# Mutating a nanobody against bifunctional protein GlmU

GlmU target sequence (possibly a single domain): MQAIILAGGKGRRLLPYTTVLPKPLMPIGDYSILEVILRQLKHYGFGRVTISTGYLHELIHAYLNSNKSLGLELSYSHEDSPLGTIGPLRLLEKLDDTFLVMNGDILTDINYRNLIESHKKKKAVATVATYQRDVNIDFGVLEKGADQKIVAFKEKPTFHFDVSMGVYVFSKKILDYVPDGEPFGFDQLMYTLTGEKAAVYSYPHTGYWLDIGRPDDYARSIEEFERYKDRFLP

Starting nanobody, numbered sequentially along the chain: EVQLVESGGGLVQTGGSLRLSCTASGSISRFNLMGWYRQVPGTQYELVAGILLRTLTLYEDSVKGRFTISRDNAKNTLYLQMNSLKPEDTGMYYCAGFIAAKLSDSWGQGTQVTVSS

Computed backbone of the complex, before any changes:
């Protein structure tokens, strides 16, 4: 099985001062986030992993070289200018018919094998891992009709949304929609695929999903990782 | 709480060498990132050299090949070997470490390095 880890984003400050690290190298326990992801992928039977890098790519290379030997075939794809979240896939030469793509700054306990199997079973073009987020509005919410007439009222409602976790499975066919040599993001891909009524499915995940790039999620991920280490590194 | 104490600063001529030491009151193996910082006048601290996750050494571009960071876990001590010193290396050097599990950092009081022309 093949995976692509998107590690090309800008860095994040580790301390309040000046140390800037690529998000995949942010520490969690005794590991980087990137190493946790790679250990998970090995556990689920992935043999080939491509790291898509951009700014600070030398640090990611040095880290993986000094932290040897997960038994994975690692390769790198480097973009000189930003191509977005999906655009870098056009740079890859040996894509399998079905492959995983994910952000390099996520702590999750998703079963990547089951995600791939779900994609194949549904004969999907794309499968998006999703997580439910709730939004509470701490006020009365009004619906307005024509001419400012108030037609409905809800006191302090909670809204439920399924959001993208930054974990995807794609069929190679998605490249037919990706322009060559230009920036192309996940949002543009989703607008295109849904507009074409392509076979795009969600894969709901109810376990853990924490985006290290969000400050609140990083603090929480440190606590959850230490408490549930065997769940993240089976 | 881990306390850090720097030593080894001083006055040296261009081309000379200094070795900075940072001794911790507790185990340094618990730091996810530990390193040497230099204060840039009028702005903020810069990482000069660091050890990330016990394995990756980081260096500011201007010091690569001249400075070497190392540590001795048994002595709870971090070192910075500074060779081929230049006047632009002059500054206050701080030892600092970050413990992710506590979302906290520890800083020393600093040691002055002065490189004369």
């Amino acid at each position: 099985m093949q995976a692509i880890i998107l590690a090309g984003g800008k860095g994040r400050r580790l301390l309040p001062y000046t140390t800037v690290l690529p998000k995949p190298l942010m520490p969690i326990g005794d590991y980087s986030i990137l190493e946790v992801i790679l250990r998970q992928l090995k556990h689920y039977g992935f043999g080939r992993v491509t790291i898509s890098t951009g700014y600070l790519h030398e640090l990611i290379h040095a880290y993986l070289n000094s932290n040897k030997s997960l038994g994975l075939e690692l390769s790198y794809s480097h973009e000189d200018s930003p191509l977005g979240t999906i655009g870098p896939l056009r740079l890859l030469e040996k894509l399998d018919d079905t492959f995983l793509v994910m952000n390099g700054d996520i702590l999750t306990d998703i079963n990547y094998r089951n995600l791939i199997e779900s994609h194949k079973k549904k004969k999907a073009v794309a499968t998006v891992a999703t997580y439910q987020r709730d939004v509470n509005i701490d006020f009365g919410v009004l619906e307005k009709g024509a001419d400012q007439k108030i037609v409905a009222f809800k006191e302090k409602p909670t809204f439920h949304f399924d959001v993208s976790m930054g974990v995807y499975v794609f069929s190679k066919k998605i490249l037919d929609y990706v322009p060559d040599g230009e920036p192309f993001g996940f949002d543009q891909l989703m607008y295109t695929l849904t507009g074409e009524k392509a076979a795009v499915y969600s894969y709901p995940h109810t376990g853990y999903w924490l985006d290290i790039g969000r400050p609140d999620d990083y603090a929480r991920s440190i606590e959850e990782f230490e408490r549930y280490k065997d769940r993240f590194l089976p | 709480e881990v306390q850090l104490v720097e030593s080894g600063g001083g006055l040296v001529q261009t081309g000379g060498s200094l070795r900075l030491s940072c001794t911790a009151s507790g185990s340094i193996s618990r730091f996810n990132l530990m390193g040497w910082y230099r204060q840039v006048p009028g702005t903020q601290y810069e990482l000069v050299a660091g050890i990330l996750l016990r394995t990756l050494t980081l260096y500011e571009d201007s010091v690569k090949g001249r400075f070497t960071i190392s540590r001795d876990n048994a002595k709870n001590t971090l070192y910075l070997q500074m060779n081929s010193l230049k006047p632009e290396d002059t500054g206050m050097y701080y030892c600092a470490g970050f413990i992710a599990a506590k979302l906290s950092d520890s800083w020393g009081q600093g040691t002055q390095v002065t490189v004369s022309s």

Every structure and binding outcome described here was computed rather than measured.

## Step 1: L33Q

The L33Q variant showed much poorer predicted binding than the starting design, which remained the template. In CDR1, L33 had packed against target L14 and T19, whereas with glutamine the nanobody could not be placed reliably. A polar amide probably suited this largely nonpolar spot poorly.

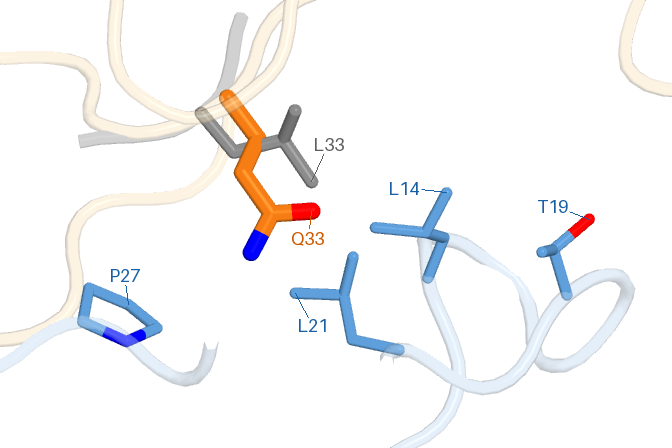
L33Q near target L14, T19, L21 and P27, with the old side chain gray, the new one orange and target residues blue. Dashes in these pictures mark polar contacts in a single prediction; the text counts only contacts that most of the models share.

## Step 2: N32S

For the N32S variant, the interface was predicted to bind better, and this became the template. Serine kept CDR1's contact with target P27 but gave up asparagine's hydrogen bond to the backbone of target G29. The contacts do not explain the gain, though a smaller side chain may have fitted more easily.

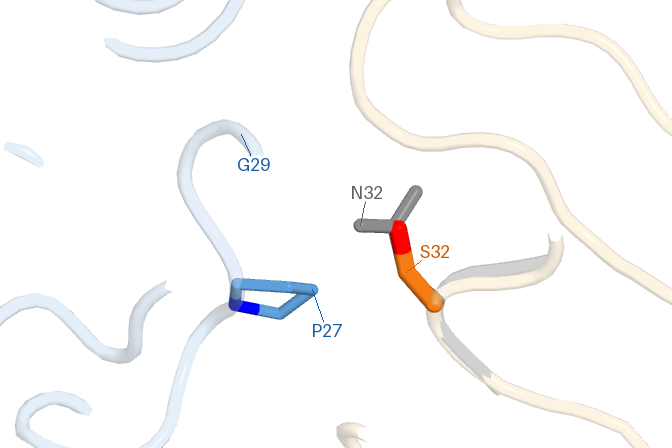
N32S beside target P27 and G29.

## Step 3: L53F, R54N and A101P

These changes hurt predicted binding severely and were discarded. In CDR2, L53 had nestled against target P27, Y31, S32 and Y63, and R54 had formed a salt bridge with target D30. A101 in CDR3 had only grazed the target. No dependable pose emerged, so ring bulk, lost charge and a proline-constrained loop all remained possible causes.

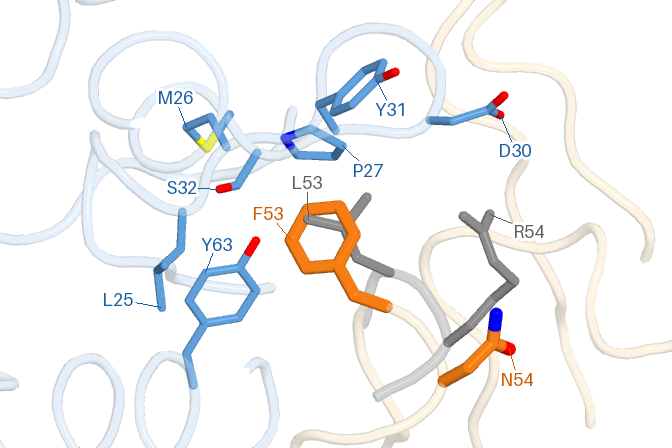
L53F and R54N with target P27, D30, Y31, S32 and Y63.

## Step 4: M34I, L58M and A101K

This variant showed better predicted binding and became the template. K101 reached target G29 and E226 and formed a salt bridge with target D30. In CDR2, flexible M58 packed against target L21 and L59, which leucine had only brushed. Position 34 in CDR1 made no consistent contact either way, and binder F98 lost touch with target L15. Charge pairing and fuller packing plausibly helped, but neither was tested alone.

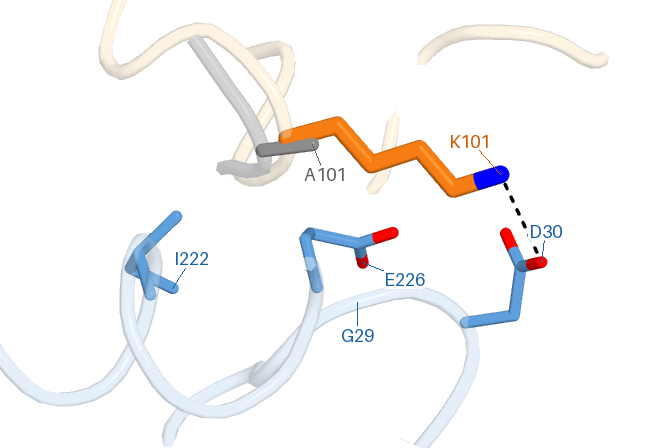
A101K with target G29, D30, I222 and E226.

## Step 5: L52Y

For the L52Y variant, the interface was predicted to bind about the same, so leucine stayed. The CDR2 tyrosine retained contact with target L21 and L25, reached target Y63 and hydrogen-bonded to the L25 backbone. Framework Y45 also gained packing against target T18. However, binder L53 lost target P27 and binder M58 lost target L21, suggesting that the ring gained contacts at its neighbors' expense.

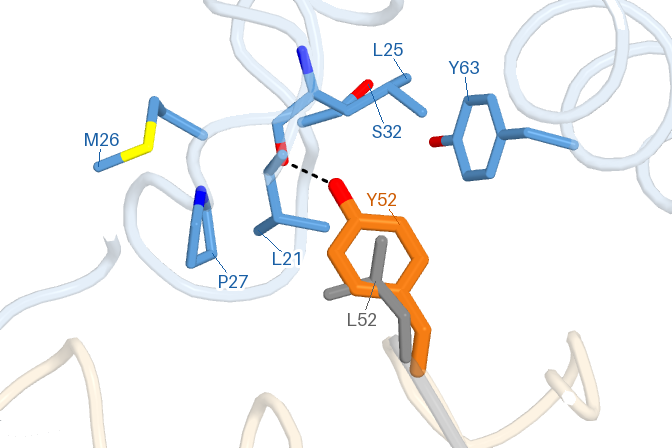
L52Y among target L21, L25, P27 and Y63.

## Step 6: T55V, L103G and D105E

Together these changes were roughly neutral for predicted binding, and the template was kept. In CDR2, valine replaced threonine's hydroxyl with a methyl and turned a glancing contact with target Y63 and S66 into packing. In CDR3, G103 gave up leucine's packing against target A219 and I222, while E105 only skimmed target L15 and P16, where aspartate had rested against P16 and Y17. Gains and losses may have canceled.

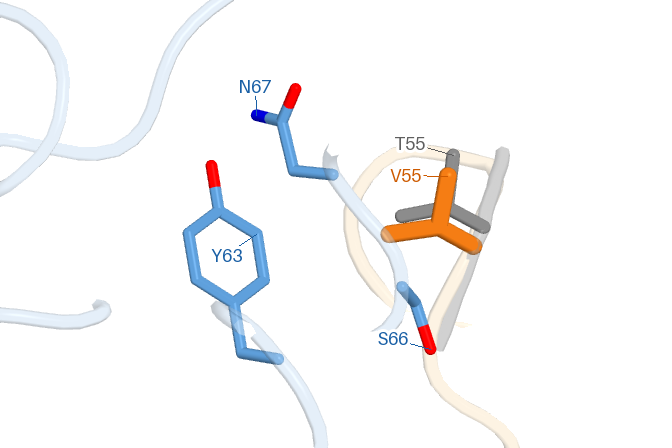
T55V near target Y63, S66 and N67.

## Step 7: L33M, L53Y, F98Q and D105M

This variant showed far poorer predicted binding and was dropped. It altered both binder leucines already discussed in steps 1 and 3, along with CDR3's F98, which had packed against target L14 and Y17, and D105, beside target P16 and Y17. Its placement was too uncertain to assign new contacts. Disturbing several nonpolar contacts at once was a plausible cause.

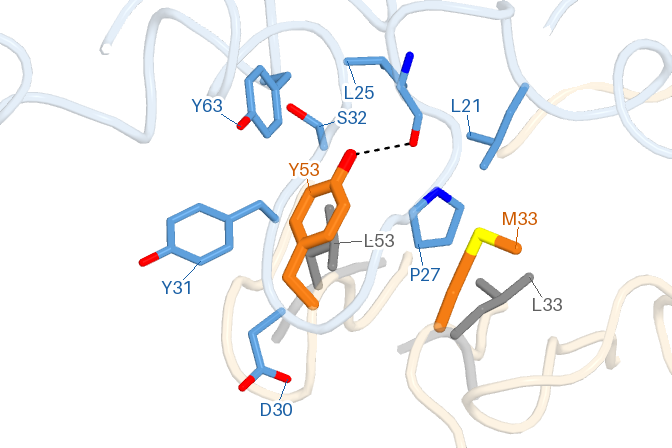
L53Y and L33M with target L21, P27, Y31, S32 and Y63.

## Step 8: R54L

For the R54L variant, the interface was predicted to bind much as before, and the template was unchanged. Leucine lost the salt bridge to target D30 and found no lasting contact in return. That bridge therefore seemed dispensable, perhaps because binder K101 also paired with D30.

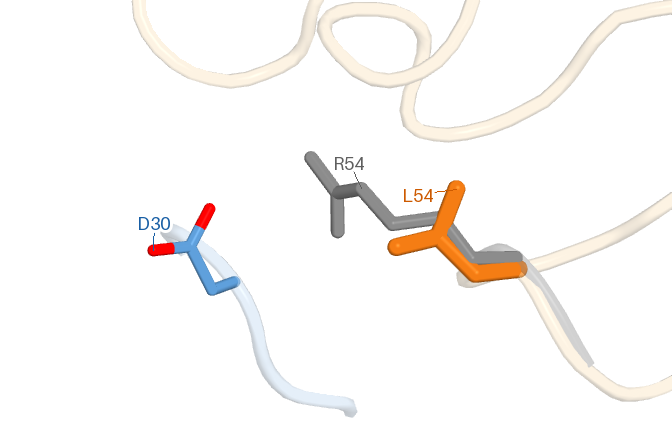
R54L near target D30.

## Step 9: S32N, L33F, A100S and K101P

These changes hurt predicted binding badly and were not kept. Binder S32 and CDR3's A100 had both rested against target P27, L33 against target L14 and T19, and K101 had paired with target D30. The variant had no trustworthy pose. A bulkier position 33 or a proline in place of the charged lysine could each have contributed.

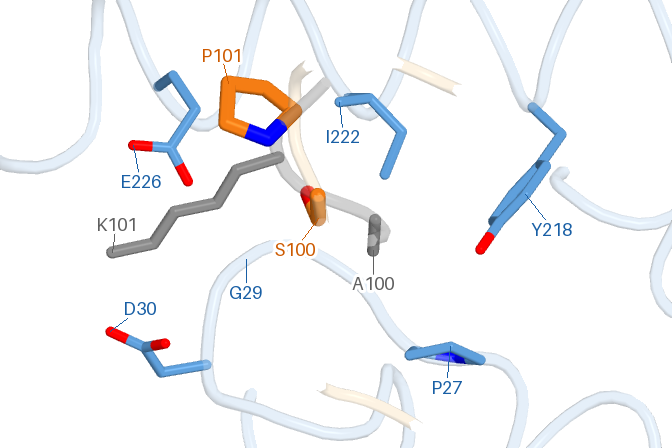
K101P and A100S near target P27, G29, D30 and E226, with the variant laid onto the earlier design's pose.

## Step 10: L52R, M58V, A100F and D105F

This variant showed much poorer predicted binding, leaving the template in place. Binder L52 and M58 had covered target L21, L25 and L59. Arginine brought a charge to that leucine patch and valine shortened the reach, while the CDR3 phenylalanines added bulk. Without a credible pose, these explanations remained conjecture.

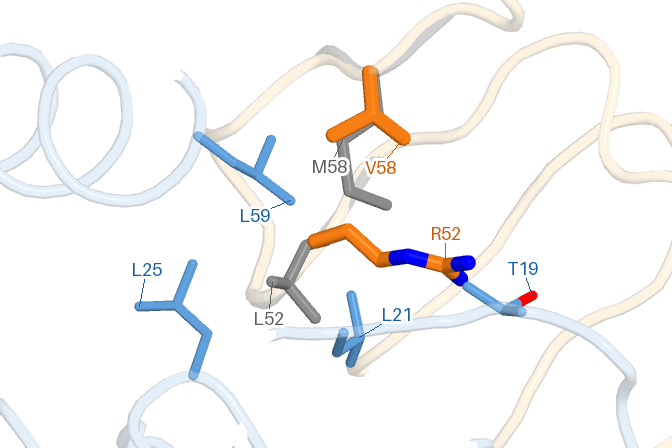
L52R and M58V near target T19, L21, L25 and L59, with the variant laid onto the earlier design's pose.

## Step 11: T55V, F98Y, L103G and S104T

For this variant, the interface was predicted to bind better, and it became the template. V55 and G103 behaved as in step 6. Y98 still packed against target L14 but reached target P27, giving up the packing and backbone hydrogen bond with target Y17. Binder A100 gained target G29, while position 104 in CDR3 remained without steady contact.

Since T55V and L103G had appeared in a neutral combination, F98Y was an attractive explanation. It was not isolated, however, because the two steps also differed at positions 104 and 105.

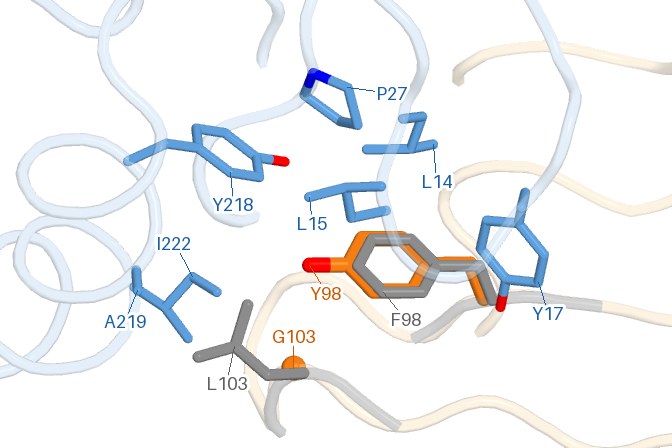
F98Y and L103G with target L14, Y17, P27, A219 and I222.

## Step 12: S32N, R54H, Y98F and G103L

These changes hurt predicted binding and were set aside. N32 regained its hydrogen bond to target G29, F98 shifted from target P27 back to Y17, and L103 packed against target Y218 and A219. H54 lost the bridge to target D30, and binder A100 lost target G29. The decline was consistent with the earlier gains from S32 and Y98, without singling out either.

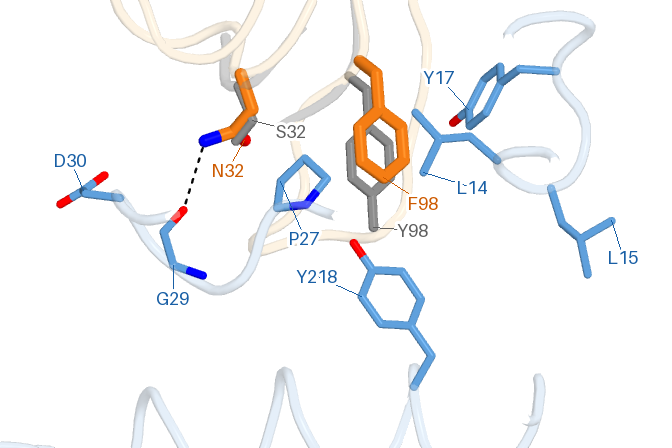
Y98F and S32N with target L14, Y17, P27 and G29.

## Step 13: R54K

The R54K variant showed essentially unchanged predicted binding, so arginine stayed. Despite its positive charge, lysine did not maintain the bridge to target D30, and binder A100 slipped off target G29. As in step 8, the salt bridge appeared to matter little.

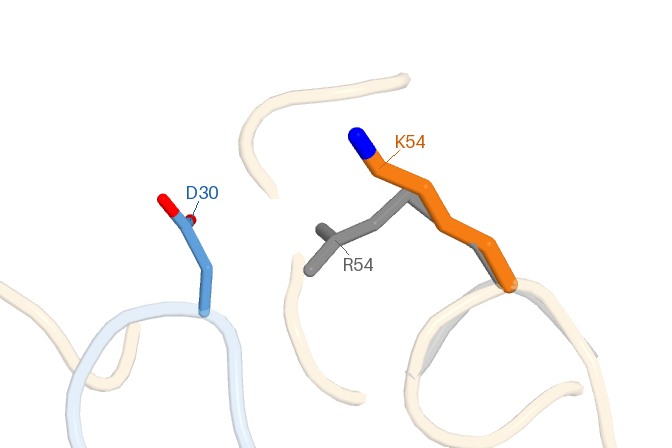
R54K near target D30.

## Step 14: M58F, Y98G, A100T and K101P

For this variant, the interface was predicted to bind far worse, and the template was kept. F58 lay against target T19 instead of L21 and L59. G98, T100 and P101 barely reached the target, forfeiting packing around its L14, P27 and G29 and the bridge to D30. Binder L33 and framework Y37 both lost target T19, and binder L52 lost target L25. Such widespread losses suggested that the whole nanobody had shifted.

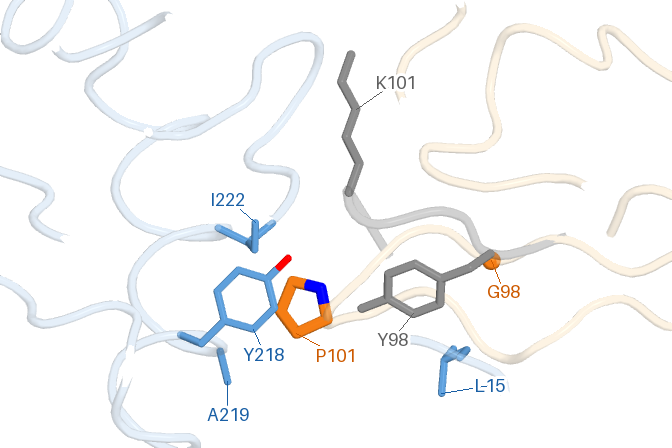
K101P and Y98G near target L15, Y218, A219 and I222, with the old binder laid onto the new pose.

## Step 15: L52F, L53I, R54S and Y98R

These changes hurt predicted binding greatly and were discarded. F52 kept target L21 but traded L25 for L14, I53 kept leucine's contacts and added target P27, and S54 lost target D30. R98 only brushed the target, perhaps because a charged chain could not replace a ring against L14 and P27. Binder M58 gained target T19 as binder L33 and Y37 lost it, and binder A100 left target P27.

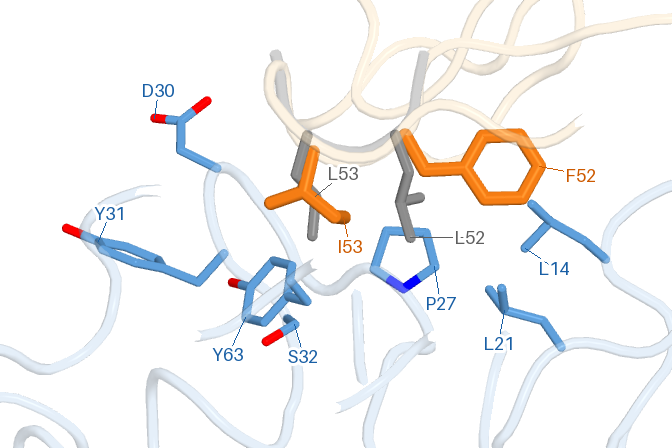
L53I and L52F with target L14, L21, P27, Y31, S32 and Y63.

## The resulting design

The best design came from step 11 and carried N32S, M34I, T55V, L58M, F98Y, A101K, L103G and S104T. It was predicted to bind far better than the start, with moderate confidence in the modeled interface.

Final sequence: EVQLVESGGGLVQTGGSLRLSCTASGSISRFSLIGWYRQVPGTQYELVAGILLRVLTMYEDSVKGRFTISRDNAKNTLYLQMNSLKPEDTGMYYCAGYIAKKGTDSWGQGTQVTVSS

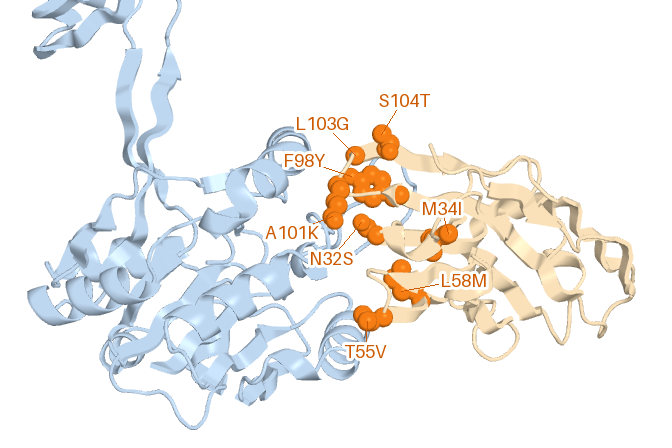
The final complex, with the target pale blue, the binder pale orange and side chains that differ from the start as orange spheres.

## What GlmU wants from a binder

The predictions favor a largely nonpolar binding face. In CDR1, they favor leucine at 33 against target L14 and T19, and a small serine at 32 beside target P27. In CDR2, binder L52 and M58 covered target L21, L25 and L59, while L53, V55 and L56 gathered around target Y63. Tyrosine was tolerated at 52. Framework Y37 hydrogen-bonded to target T19 and the Y45 backbone to target T18, though neither was mutated.

In CDR3, the favored combination has tyrosine at 98 against target L14 and P27, a small alanine at 100, and lysine at 101 paired with target D30. Position 54 needed no charge when K101 was present, and a large side chain at 103 appeared unnecessary.

The clearest predicted liability is glutamine at 33. Aromatic rings at 53, proline at 101, arginine at 52 and loss of the ring at 98 also warrant caution, although each appeared only alongside other mutations.